Q: The target is bacteriophage CII protein from Pasteurellaceae.

Target sequence: MARNTLTRSARELADPLMTKYRSQKQVDVADRMDCDPSTLCRLTGENGEKLTTALNFIAANGFGLVDKATHIAVERKEFELLLLALNGLDSRLHEKYLENE

Starting minibinder: SDDEAQAEIAKLFAEIKELLAMIADKVNEKLDKGDKKNNGEILNYLSQIKSKLFSAAKKGGFSLEELKEIISLQKDLYALLSQ

Modelled complex:
Amino acid sequence: MARNTLTRSARELADPLMTKYRSQKQVDVADRMDCDPSTLCRLTGENGEKLTTALNFIAANGFGLVDKATHIAVERKEFELLLLALNGLDSRLHEKYLENE
Amino acid sequence: SDDEAQAEIAKLFAEIKELLAMIADKVNEKLDKGDKKNNGEILNYLSQIKSKLFSAAKKGGFSLEELKEIISLQKDLYALLSQ
Repeated sequence: MARNTLTRSARELADPLMTKYRSQKQVDVADRMDCDPSTLCRLTGENGEKLTTALNFIAANGFGLVDKATHIAVERKEFELLLLALNGLDSRLHEKYLENE
Repeated sequence: SDDEAQAEIAKLFAEIKELLAMIADKVNEKLDKGDKKNNGEILNYLSQIKSKLFSAAKKGGFSLEELKEIISLQKDLYALLSQ
């Protein structure tokens, strides 16, 4: 039986999502979704092609997922500004280090 | 709750930005004075911080643990720069 029909990019979303899901009571997740637990069971079960398709769609559009209980999502420009600042400091220190040993 | 955790995590990310500004000020002061003490060790701290930022960038965000590790490195670096 094929365990994973996800695209390569979608696998990175699916693994942490399903780990988080399995750590909870399924009835609580179903309650938050306003659906019957049986609907949730079909969505997440062996034959959950709808969930696979949705995750492939999300990944194909360049979106990711973060667990809000344990992570903060950061815009790319925030990462770029931090890295630019660090690289600038690194370069200046490195030039002076080499210039004068 | 998720909201409380998210707020605490956001505060830690803001602290990272503030510590980086403080570090940059100390580095600029050091360079203006021609002070070359500990340059190798300072570069090593910067490398460790960048490595953690790259790891977080691949995930699109920071975990609480990663934020605390980065803050710890930044505080150690700031202490070194303040000797």

A: All structures and binding outcomes here are computed, not measured.

Q: Should I expect L20K/A57L to leave binding intact, or change it?

A: Change it, for the worse, in the prediction. The binder's Leu20 rests against target Leu82 and Leu86, and its Ala57 against Phe79. The candidate has no reliable placement, but charge among leucines or crowding at Phe79 could be responsible. Neither change is kept.

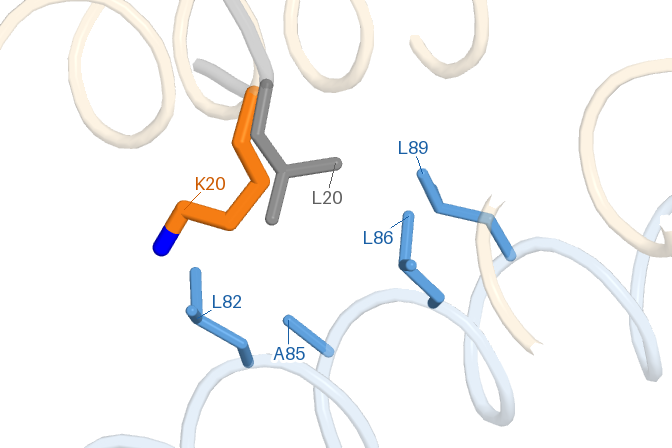
L20K near target Leu82, Ala85, Leu86 and Leu89, with the old side chain gray, the new orange and target residues blue. These views use one predicted model apiece and draw its polar contacts as dashes; the description keeps to bonds found in a majority of the models.

Q: Does A56L/L64V weaken or strengthen the binder's grip?

A: It greatly weakens the predicted grip and is dropped. Binder Ala56 meets target Phe79, while binder Leu64 forms a backbone hydrogen bond with target Thr70. The new arrangement is too uncertain to show which change does the harm.

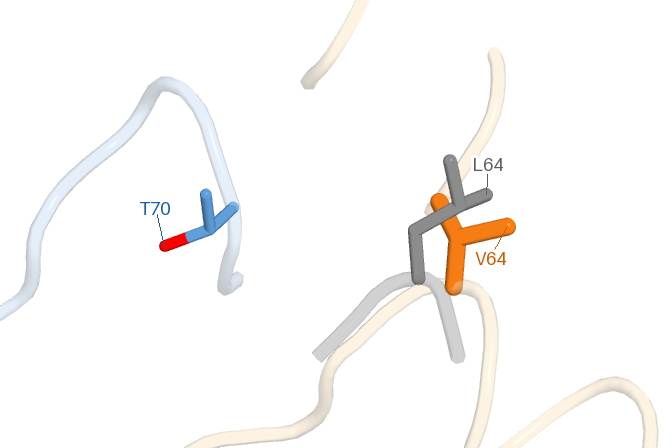
L64V beside target Thr70.

Q: Does S63N do anything to binding at all?

A: Yes, it weakens predicted binding. Binder Ser63 sits against target His71, whereas asparagine only grazes His71 and Thr70. The backbone bond from binder Gly60 to target Val74 also disappears, suggesting that the larger side chain unsettles the strand pairing. Serine stays.

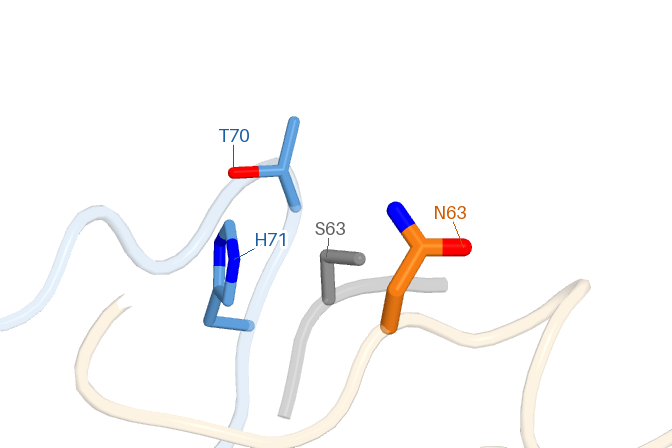
S63N beside target Thr70 and His71.

Q: Does A5F/G61F retain less affinity than the parent sequence, the best so far?

A: Yes, far less is predicted, so it is discarded. Binder Ala5 brushes target Ala69, and binder Gly61 lies lightly against the target strand around Ala73. There may be no room for a ring at one or both sites, though the candidate cannot be placed with confidence.

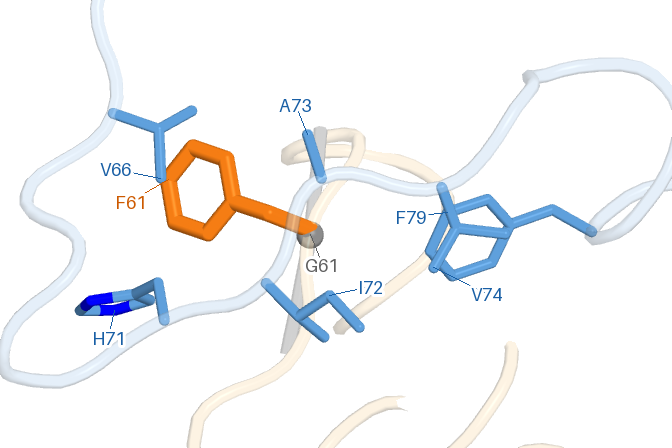
G61F near target His71, Ile72, Ala73, Val74 and Phe79.

Q: Claim: N28D/L43K and the parent sequence bind about equally. True or false?

A: True, as modelled. Binder Asn28 hydrogen-bonds to target Arg92, and aspartate makes that a salt bridge. Lysine replacing binder Leu43 still touches target Leu93, adding a salt bridge and hydrogen bond to Asp90. The cost of pulling water off these charges may cancel the gain. The parent sequence stands.

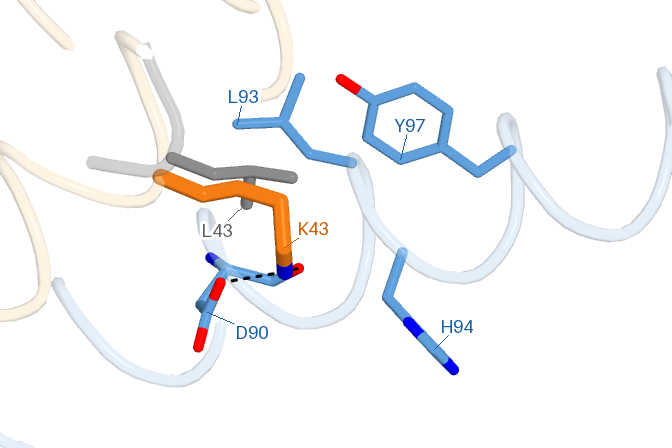
L43K near target Asp90, Leu93, His94 and Tyr97.

Q: Should I expect F54W to alter binding?

A: Expect it to leave binding intact. Both rings lie against target Leu83, so the larger one apparently adds nothing useful. The binder keeps Phe54.

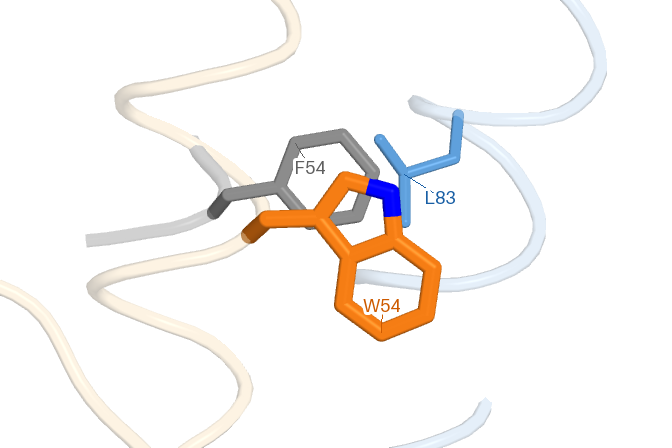
F54W beside target Leu83.

Q: Does L43I/F62I loosen or tighten the grip?

A: Neither; the computed grip is essentially unchanged. At binder position 43, isoleucine trades target Asp90 for His94 and keeps Leu93. At 62, it loses target Val74 but retains Ile72, Phe79 and the backbone bond to Ile72. These hydrophobic swaps seem tolerated, but are not adopted.

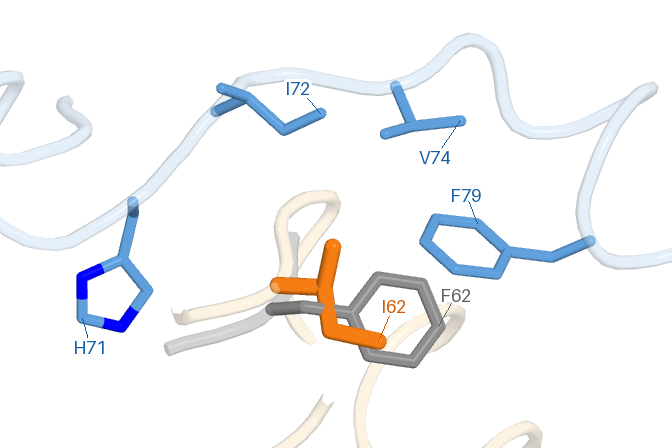
F62I near target His71, Ile72, Val74 and Phe79.

Q: Does Q6H/L53I have any effect on binding?

A: Yes, it strengthens predicted binding and becomes the parent sequence. Binder His6 preserves glutamine's hydrogen bond to the target's His71 backbone, adds one to the Lys68 backbone, and nestles against Lys68 and Ile72. Binder Ile53 keeps target Leu82 and Leu83 but gives up Leu86. Binder Asp2 also gains a salt bridge to target Lys20, although it approaches the like-charged Asp67. Better anchoring of the binder's first helix is plausible, but neither change is tested alone.

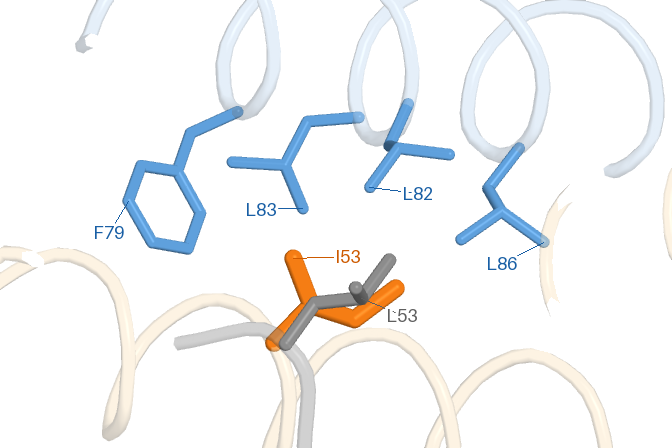
L53I near target Phe79, Leu82, Leu83 and Leu86.

Q: Does K36D/L64P retain less affinity than this parent sequence?

A: Yes, predicted affinity falls sharply, and the pair is dropped. Binder Lys36 touches target Asn100, while aspartate finds no lasting partner. Replacing binder Leu64 removes the backbone bond to target Thr70, probably because proline has no amide hydrogen to donate. Either loss could contribute.

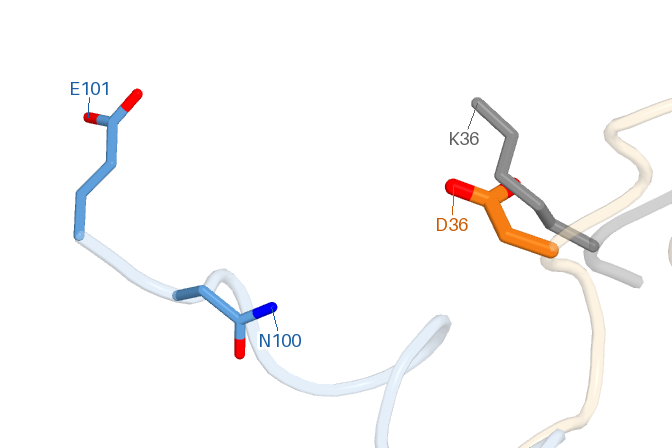
K36D near target Asn100 and Glu101.

Q: Claim: L43F binds about as well as the parent sequence. True or false?

A: True, by prediction. Phenylalanine keeps target Asp90 and Leu93 and reaches His94, while binder Leu46 shifts from target Leu89 to Asp90. Position 43 appears accommodating, and leucine remains.

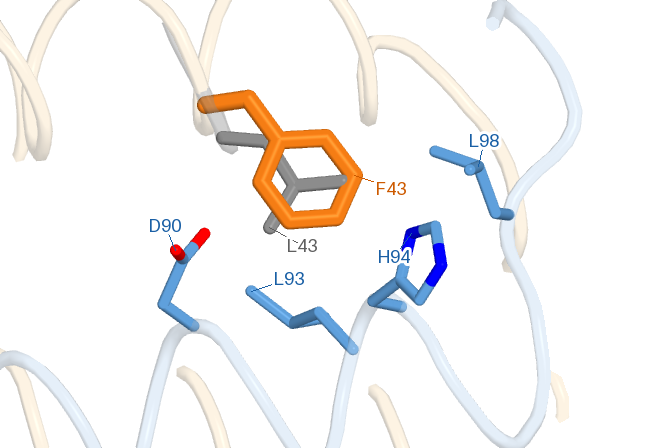
L43F near target Asp90, Leu93, His94 and Leu98.

Q: Should I expect I53M/S63Q to preserve binding, or change it?

A: Expect a change for the worse, so neither is kept. Methionine at binder position 53 gains target Phe79 and Leu86 but leaves Leu83. Binder Gln63 adds a hydrogen bond to target His71. However, the binder's Ala56 loses target Phe79, and its Gly60 loses the bond to Val74. That last loss echoes S63N, hinting again at disturbed strand pairing, though methionine may share the blame.

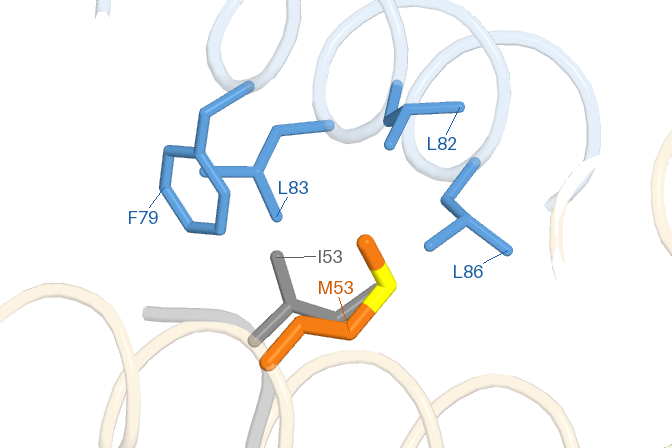
I53M near target Phe79, Leu82, Leu83 and Leu86.

Q: Does D2S/L31Y weaken or strengthen the hold?

A: Neither; the modelled hold is about the same. Serine at binder position 2 sheds both the attraction to target Lys20 and the likely repulsion from Asp67. Tyrosine replacing binder Leu31 keeps target Arg92 but exchanges Leu93 and Lys96 for contact and a hydrogen bond with Glu95. These trades may balance, and the parent sequence stays.

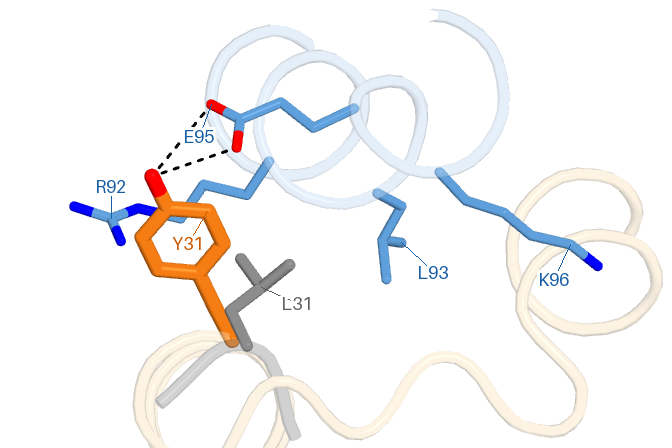
L31Y near target Arg92, Leu93, Glu95 and Lys96.

Q: Does K17R do anything to binding?

A: Yes, it is predicted to weaken it. Binder Lys17 forms a salt bridge with target Glu78; arginine loses it and merely skims Leu82. The bridge from binder Asp2 to target Lys20 goes too. Shape and reach seem to matter as well as charge, and lysine is retained.

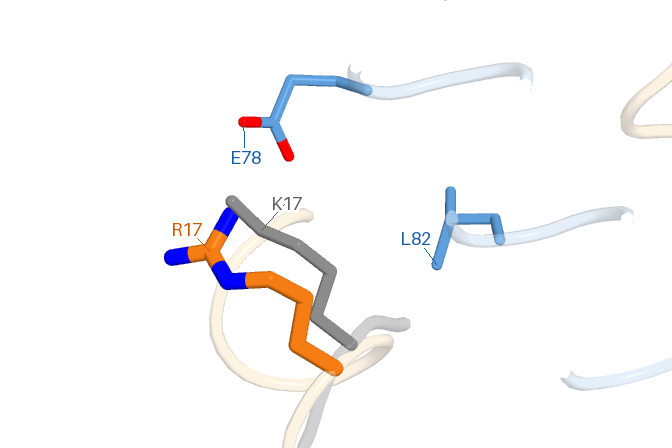
K17R near target Glu78 and Leu82.

Q: Does K50W/A56F hold less affinity than the parent sequence?

A: Yes, less is predicted. Binder Lys50 lies along target Leu86, hydrogen-bonds to Asn87 and pairs with Asp90. Tryptophan offers only packing against Leu83 and Leu86. Phenylalanine at binder position 56 loses alanine's contact with target Phe79 and finds no stable replacement. Both changes could hurt, and neither is kept.

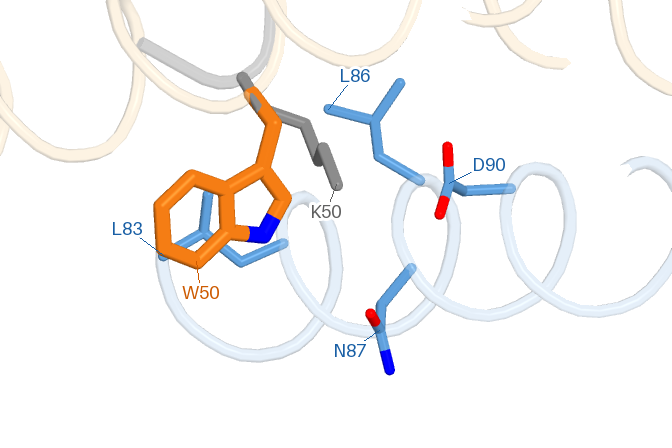
K50W near target Leu83, Leu86, Asn87 and Asp90.

Q: Claim: I9H/F62Q and the parent sequence bind about equally. True or false?

A: False; predicted binding is far worse, so the pair is dropped. Binder Ile9 covers target Thr70, His71 and Ile72, while histidine keeps only Ile72. Glutamine replacing binder Phe62 adds a hydrogen bond to the target's Val74 backbone, but stops packing against Ile72 and Val74. Polar groups seem a poor substitute for hydrophobic cover on this strand.

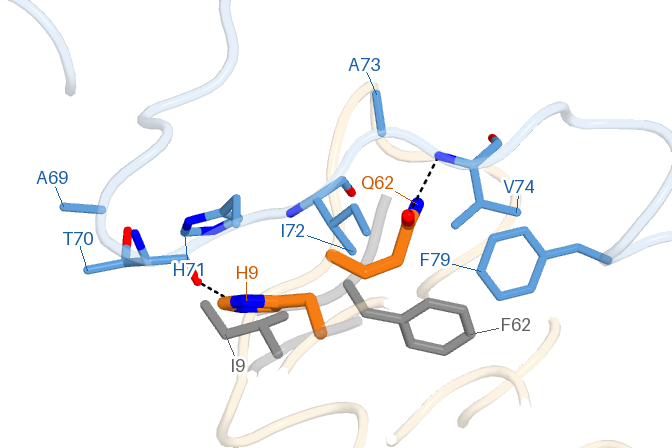
I9H/F62Q near target Thr70, His71, Ile72, Val74 and Phe79.

Q: Should I expect G61S to leave binding intact, or change it?

A: Change it, for the better, in the prediction, and it is carried forward. Serine keeps glycine's glancing contacts and also brushes target Val66 and His71, while binder Phe62 stops packing against target Ile72. A small side chain may fill spare space, but these faint contacts do not clearly explain the gain.

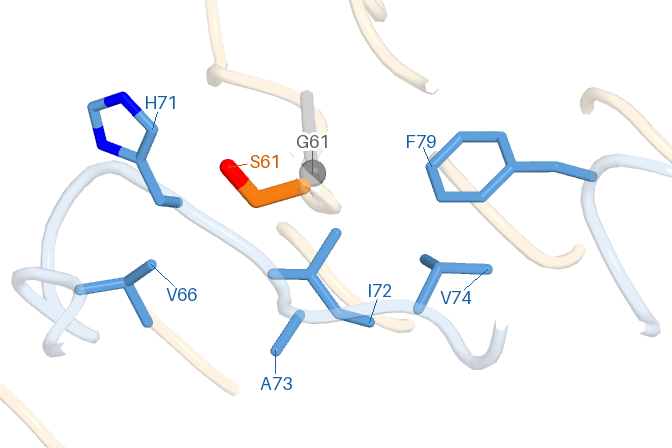
G61S near target Val66, His71, Ile72, Ala73, Val74 and Phe79.

Q: Which candidate is best overall?

A: Q6H/L53I/G61S, which has a confidently modelled interface and is predicted to bind far better than the start.

Its sequence: SDDEAHAEIAKLFAEIKELLAMIADKVNEKLDKGDKKNNGEILNYLSQIKSKIFSAAKKGSFSLEELKEIISLQKDLYALLSQ

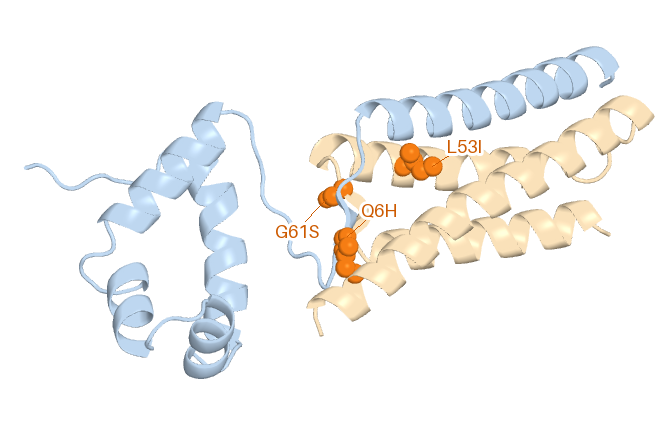
The final complex, with the target pale blue, the binder pale orange and the Q6H/L53I/G61S side chains as orange spheres.

Q: What does this target want from a binder?

A: The predictions favor backbone pairing of binder Gly60, Phe62 and Leu64 with target Val74, Ile72 and Thr70. Around that pairing, they favor small serines at binder positions 61 and 63, hydrophobic cover from Ile9, Phe13 and Phe62, and His6, tested only alongside Ile53.

Along the target helix, they favor a nonpolar binder face, including Leu20, Val27, Leu46, Ile53 and Phe54, with small Ala56 and Ala57 against target Phe79. Binder Lys17 and Lys50 supply salt bridges to target Glu78 and Asp90. Binder position 43 accepts varied side chains, and 54 accepts either ring tried.

They disfavor arginine at binder position 17 and asparagine at 63. Paired changes also suggest avoiding bulk at 5, 56, 57 and 61, polar groups at 9, 20 and 62, tryptophan at 50, and proline or valine at 64.